# Minibinder replacements against a Helicobacter pyrophosphokinase

The target is 2-amino-4-hydroxy-6-hydroxymethyldihydropteridine pyrophosphokinase from Helicobacter.

Target sequence: MREIICHSFFPMKQTNRLYLQNTSILSLGGNLKNPIKTFINLFRSLQNNRNIVLVSTSPIYKNPPFGYTNQNDFYNATMILTTNMCLIEFYRFVFYLERIFGRKRKRKFKNAPRILDIDILFFNDIFFRSSKLNIPHPHWQERESVLIPLLYQVNYKGN

Starting binder sequence: DEDEVEYFIGKLLVRVFKRLFPNFDDEEIIEKIKKILKRFGDKIDKEDLESAVESLIKFFRKVR

Predicted structure:
Amino acid sequence: MREIICHSFFPMKQTNRLYLQNTSILSLGGNLKNPIKTFINLFRSLQNNRNIVLVSTSPIYKNPPFGYTNQNDFYNATMILTTNMCLIEFYRFVFYLERIFGRKRKRKFKNAPRILDIDILFFNDIFFRSSKLNIPHPHWQERESVLIPLLYQVNYKGN
Amino acid sequence: DEDEVEYFIGKLLVRVFKRLFPNFDDEEIIEKIKKILKRFGDKIDKEDLESAVESLIKFFRKVR
């Protein structure tokens, strides 16, 4: 089932802040435990980080699992932020966030469900391709889980 | 203020969509976005989404 969910800090627009040098867009995803609570905890951590200025978040988009018939629904959102970190520093920071908010175990399962996935969709118009990091992600233009929250970033009014 | 944040987001998303569809002109990109809305809009509350698309179209014209 597809649904737009408004909850604390999703959506949000922050005003009256000075932006930092680099602009990024993150895509959040999860289908284990309580994804809404996980997103809120992530938001609060970023809000308190001096190297981050949160600009806006989308509402949360609940959507059916892609390619899985017997899985929990996914929850997705986007975040627009600015940072003084360079790309590599920011990538390491995002990886760290996934570990502390998303996964307590260090196991790596192929196709394993995740408590929190964070993808970097955009970093200052940089086009970057490697085995571990791709910006922009090569297939996100085909994914409703990214596109729908991203469209809601524009002039969202929410009820 | 809020107008400044909305302008920032609008300009950013124009840049993002142009990178998504690098071989498409602005009207082709807008048409792609409208197709996405038509495919999924009926399955969610589409009034806010339609308003967002209209605003994004205005930003495509402003960024020129």

All structures and effects on binding are computed from a model's assessment of the interface, and none is measured.

## Round 1: R15S, V16F, K43E and I44L

In the binder's first helix, R15 forms a salt bridge with target D125, and V16 touches target I25 and F122. K43, in the second helix, lies near the like-charged target R2, while I44, in the following loop, meets target R2, I4 and Y152.

The variant is a better predicted binder and becomes the working design. S15 rests against target F122, F16 additionally reaches L121 and L150, and L44 contacts target R2, E3, Y61 and I148. E43 makes a salt bridge and a backbone hydrogen bond with target R2. Fuller hydrophobic packing and the switch from repulsion to attraction probably help, though no replacement is isolated.

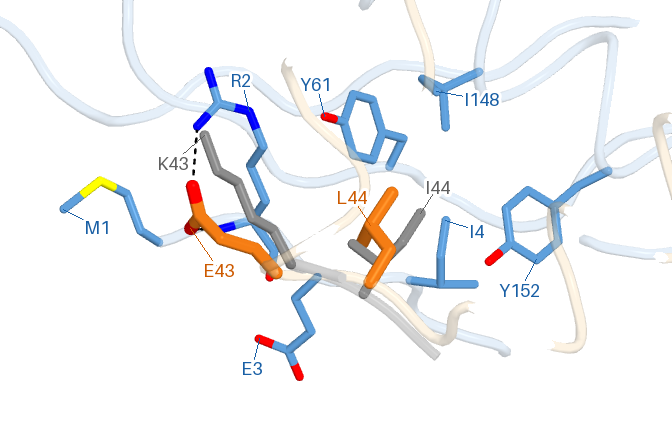
I44L and K43E near target R2, E3, Y61 and I148, with old side chains in gray, new ones in orange and target residues in blue. In every panel, a dashed line is a polar contact in that particular model; the text goes by what most predictions agree on, which may be fewer bonds.

## Round 2: F16M and A52L

Binder F16 lies against target I25, L121, F122 and L150. A52, in the third helix, touches target L151.

Predicted affinity decreases, and neither replacement is kept. M16 gains target W140 but loses I25 and L121. L52 adds target Y152 and N155, while binder S51 loses its hydrogen bond to N155. Methionine may fill the hydrophobic patch less well than a ring, or leucine may crowd its neighbors.

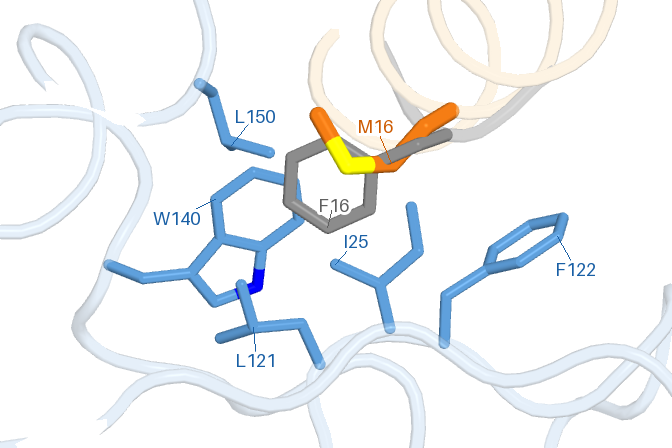
F16M beside target I25, L121, F122, W140 and L150.

## Round 3: L12T and D48E

L12, in the binder's first helix, contacts target T23, I25, I80 and F122. D48, in the third, rests against target Y152.

Predicted affinity is essentially unchanged, so the working design stays. The smaller T12 loses target I80, which binder L13 picks up, and the longer E48 forms a hydrogen bond with target Y152. These effects may be small or may cancel.

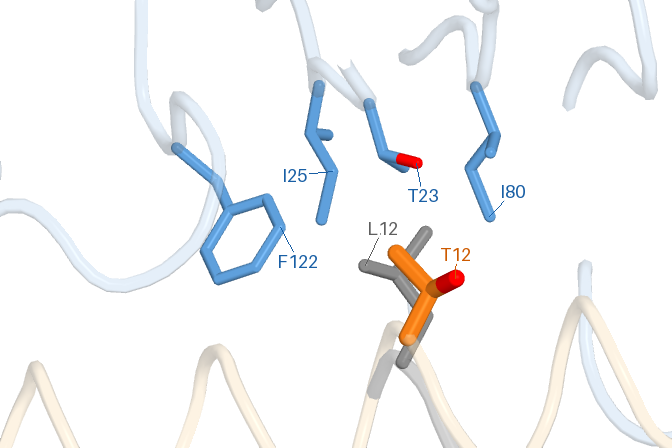
L12T among target T23, I25, I80 and F122.

## Round 4: E6K, L12K, F40Y and L56A

Binder E6 only grazes target K13 and K157, and L12 sits among target T23, I25, I80 and F122. F40, in the second helix, meets target R2 and E144, while L56, in the third, touches target V154.

The variant scores far below the working design and is discarded. The model cannot place it reliably, so its contacts are unknown. Putting lysine into the largely hydrophobic site at position 12 is a plausible cause, although the other replacements could contribute.

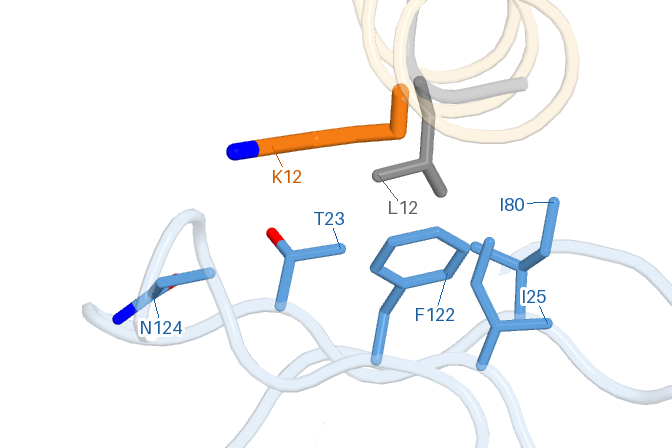
L12K with target T23, I25, I80, F122 and N124.

## Round 5: L13I and D48E

L13, in the binder's first helix, touches only target V154, and D48 lies against target Y152.

This variant is expected to be a stronger binder, and both replacements enter the working design. I13 reaches target I80, L150 and Q153 as well as V154, and E48 again hydrogen-bonds to Y152. Nearby, binder F16 gains target V146 and F17 gains L150. Since D48E belonged to a neutral pair in round 3, improved packing around I13 is the likelier explanation, but it is not tested alone.

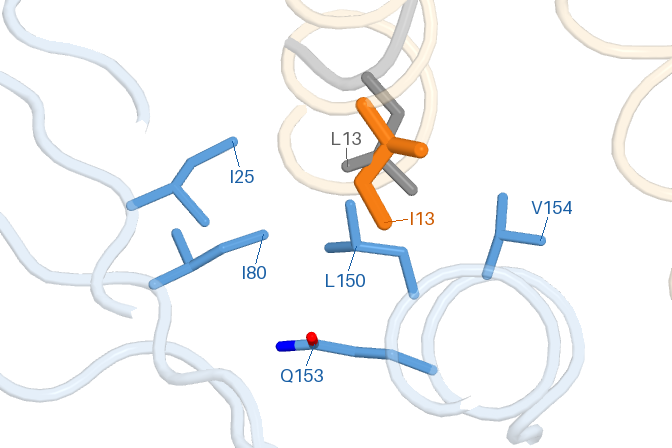
L13I beside target I80, L150, Q153 and V154.

## Round 6: R19K, F40Y, E43D and L49I

R19, late in the binder's first helix, makes a salt bridge and a backbone hydrogen bond with target D125 and touches F127 and P136. Binder F40 contacts target R2 and E144, E43 pairs with R2, and L49, in the third helix, meets target Y152.

The result is a much poorer predicted binder and is set aside. No dependable arrangement of the complex emerges. Each replacement is chemically conservative, so reach and shape may matter: aspartate, for example, might be too short to reproduce the bonds to target R2.

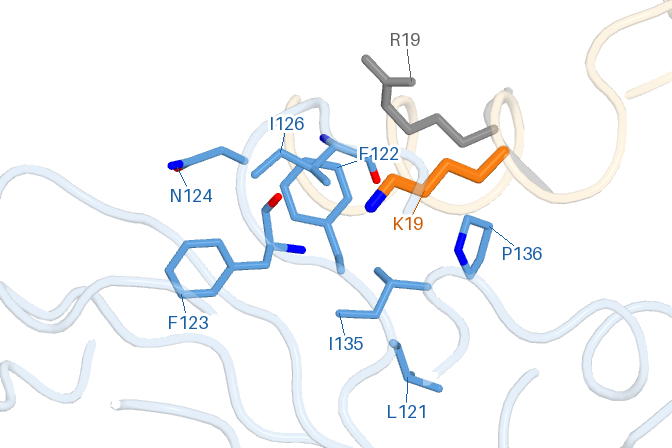
R19K, overlaid on the earlier design's pose, near target F122, N124 and P136.

## Round 7: L12T and R19Q

Binder L12 now touches target T23, I80 and F122. R19 retains its bonds to target D125 and its contacts with F127 and P136.

Predicted affinity increases, and the pair is carried forward. T12 keeps the leucine's partners and adds target I25. Q19 gives up the salt bridge, lies against target F122 and P136, and hydrogen-bonds to the backbone of N124. Binder E6 also switches its salt bridge from target K157 to K13. The earlier neutral result involving L12T points tentatively to Q19, whose amide may suit this loop, though the two could act together.

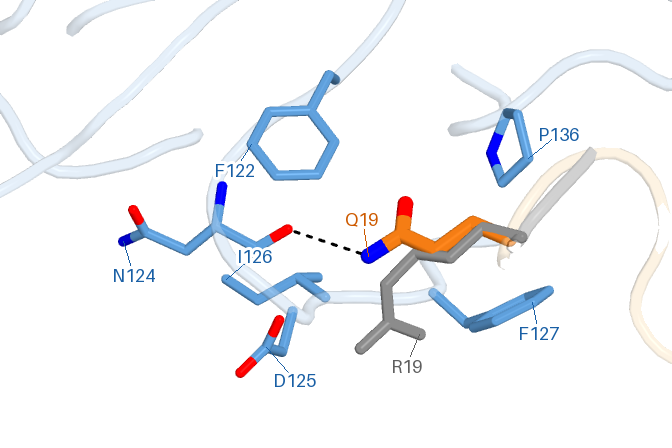
R19Q near target F122, N124, D125 and P136.

## Round 8: F8Y, G10Q, F16A and S51T

In the binder's first helix, F8 contacts target Y19, T23, V55 and T82, G10 skims target V154, and F16 covers target I25, L121, F122, V146 and L150. S51, in the third helix, hydrogen-bonds to target N155.

Predicted affinity decreases sharply, leaving the working design in place. A16 retains only target F122. Y8 loses target T82 but hydrogen-bonds to T23, Q10 stays marginal, and T51 loses the bond to N155. Emptying the space that F16 filled is probably the largest cost, though it is not isolated.

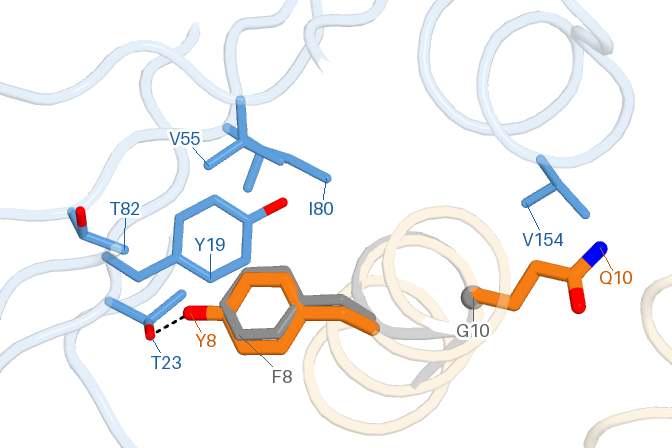
F8Y and G10Q with target Y19, T23, V55, T82 and V154.

## Round 9: V5E and L49H

V5, early in the binder's first helix, touches target K13 and Q14. Binder L49 rests against target Y152.

The variant is expected to be a weaker binder and is not retained. E5 shifts to target T15 and the backbone of N16, while H49 hydrogen-bonds to Y152. Elsewhere, binder R39 loses its salt bridge to target E142, and E43 loses its backbone bond to R2. The new polar contacts may not repay the loss of hydrophobic side chains and the rearrangement along the second helix.

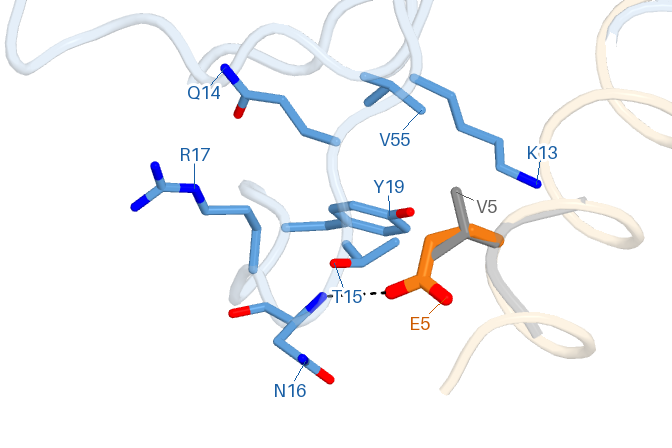
V5E near target K13, Q14, T15 and N16.

## Round 10: I9L and S55Y

I9, in the binder's first helix, contacts target K13, S56 and I80. S55, in the third, touches target V154 and hydrogen-bonds to N155.

This pair gives a much poorer predicted binder and is dropped. L9 keeps the old contacts and adds target V55, whereas Y55 trades N155 for K157. Binder E4, V5 and E6 lose packing against target R17, Q14 and K13, respectively. The bulky tyrosine or the differently branched leucine may shift how the binder sits.

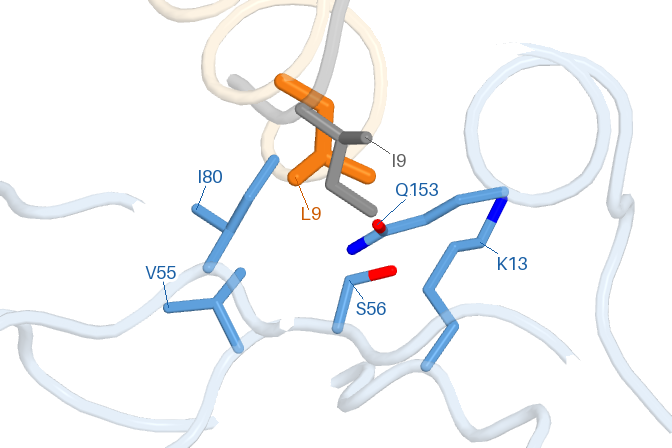
I9L beside target K13, V55, S56 and I80.

## Round 11: I9N and E43W

Binder I9 lies against target K13, S56 and I80, and E43 holds target R2 through a salt bridge and a backbone hydrogen bond.

The variant scores far below the working design, which stands. Its placement is too uncertain to assign contacts. Asparagine probably suits the surface at target I80 poorly, and tryptophan cannot supply a countercharge for R2.

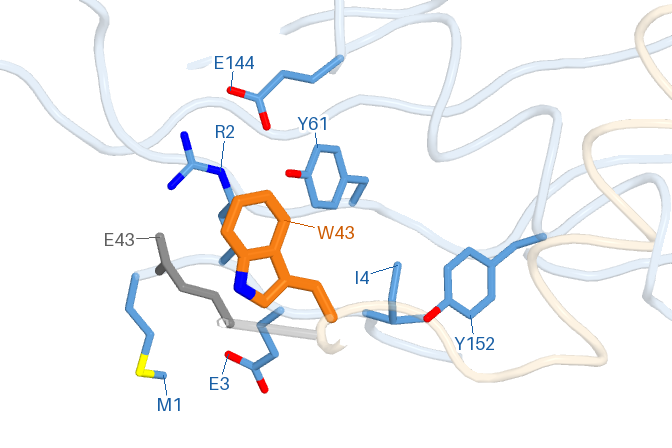
E43W, superimposed on the earlier design's pose, near target R2, E3 and E144.

## Round 12: F8M and T12K

Binder F8 contacts target Y19, T23, V55 and T82. One helical turn along, T12 meets target T23, I25, I80 and F122.

The variant is expected to be a far weaker binder and is rejected. M8 loses target T23 and T82, and K12 loses I25 and I80. Both variants carrying K12 fare badly, consistent with a site that accepts leucine or threonine but disfavors a long, charged side chain. Loss of the F8 ring may add to the cost.

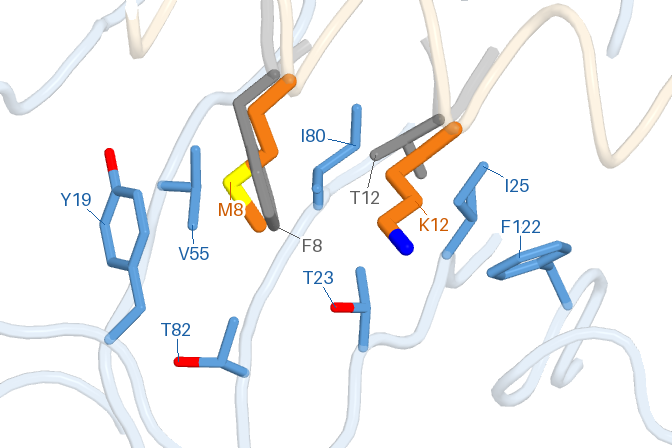
F8M and T12K among target Y19, T23, I25, V55, I80, T82 and F122.

## Round 13: D1S and F40Y

D1, at the binder's amino terminus, touches target R17. Binder F40 lies against target R2 and E144.

Predicted affinity stays about level, and the replacements are not adopted. S1 only brushes target N16, and Y40 keeps the phenylalanine's partners. Salt bridges from binder E4 to target R17 and from binder R39 to target E142 disappear, suggesting that they are dispensable. F40Y alone is also unlikely to explain rounds 4 and 6.

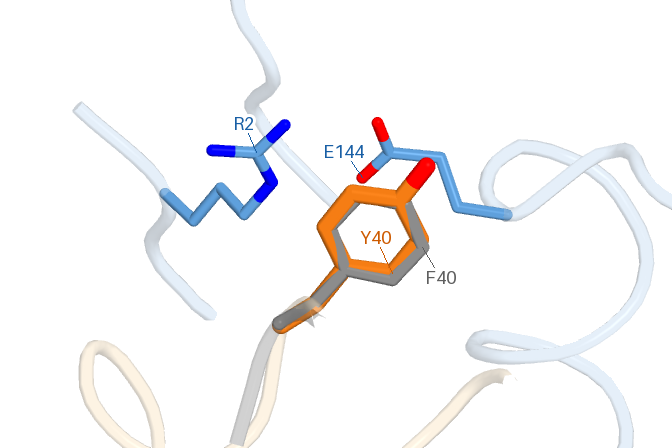
F40Y beside target R2 and E144.

## Round 14: L20V and E43L

L20, at the end of the binder's first helix, contacts target P136, W140 and Q141, with a backbone hydrogen bond to Q141. Binder E43 pairs with target R2.

The variant is a poorer predicted binder, so the working design is unchanged. The shorter V20 loses target Q141, and L43 touches R2 without either polar bond. Either loss could account for the decline.

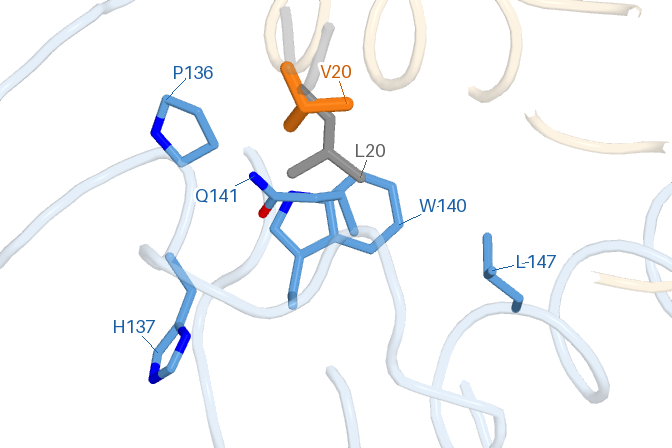
L20V near target P136, W140 and Q141.

## Round 15: I13F and S15W

Binder I13 contacts target I80, L150, Q153 and V154, while S15 touches target F122.

Predicted affinity decreases, and both replacements are left behind. F13 adds target I25, but W15 finds no new partner. Binder F16, F17 and Q19 lose target V146, L150 and P136, respectively, so the larger rings may hold neighboring side chains away from the surface.

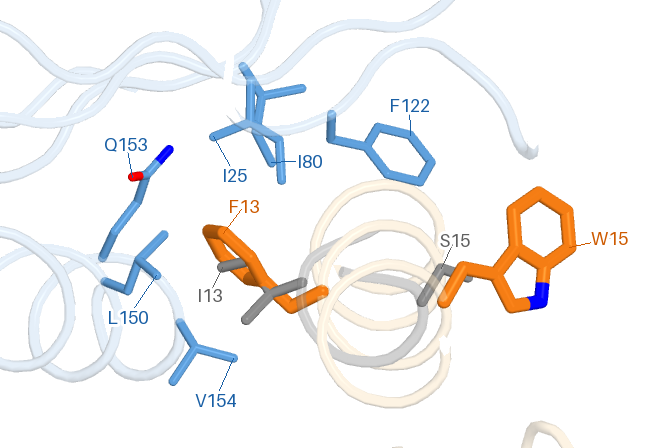
I13F and S15W with target I25, I80, F122, L150, Q153 and V154.

## Round 16: I13M and L44M

Binder I13 sits among target I80, L150, Q153 and V154. In the binder's loop, L44 meets target R2, E3, Y61 and I148.

The variant scores far below the working design and is not kept. The model finds no trustworthy bound position, so contacts cannot explain the drop. Flexible methionine may fit one or both sites less snugly than a branched side chain.

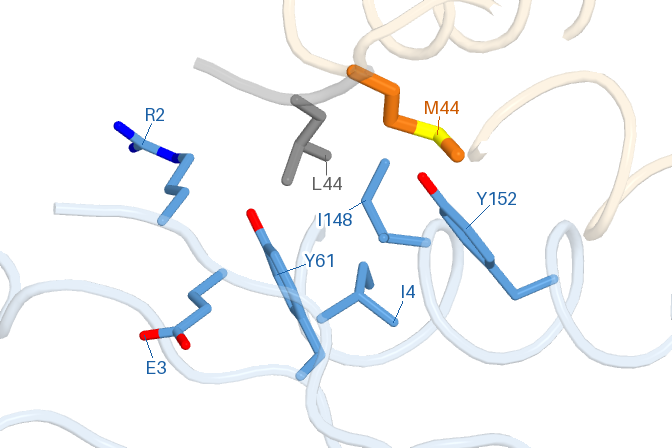
L44M, laid over the earlier design's pose, near target R2, E3, Y61 and I148.

## The final design

The best design is that of round 7, carrying L12T, L13I, R15S, V16F, R19Q, K43E, I44L and D48E. It is expected to be a much stronger binder than the starting design, and its interface is modelled with confidence.

Final binder sequence: DEDEVEYFIGKTIVSFFKQLFPNFDDEEIIEKIKKILKRFGDELDKEELESAVESLIKFFRKVR

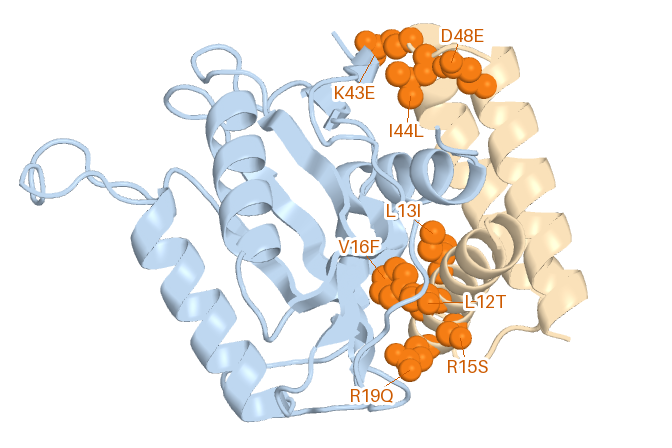
The final complex, with the target in pale blue, the binder in pale orange and side chains that differ from the start as orange spheres.

## What the predictions favor

Because replacements come in groups, preferences at single positions remain inferences. The predictions favor a closely fitted, mostly hydrophobic face on the binder's first helix: phenylalanine at 8 against target Y19 and V55, isoleucine at 9 and 13 around target I80, phenylalanine at 16 across target I25, F122 and L150, and leucine at 20 against target P136, W140 and Q141. Position 12 accepts threonine or leucine, with serine at 15 and glutamine at 19 beside target F122.

Elsewhere, they favor glutamate at binder position 43 to pair with target R2, and leucine at 44 toward target Y61 and I148. Binder E48 and L49 meet target Y152, serines at 51 and 55 hydrogen-bond to target N155, and position 40 tolerates phenylalanine or tyrosine.

The predictions argue against lysine at binder position 12, giving up the ring at 16, replacing glutamate at 43, and adding bulk at 13, 15, 52 or 55. On this surface, shape and reach appear to matter more than extra size or peripheral salt bridges.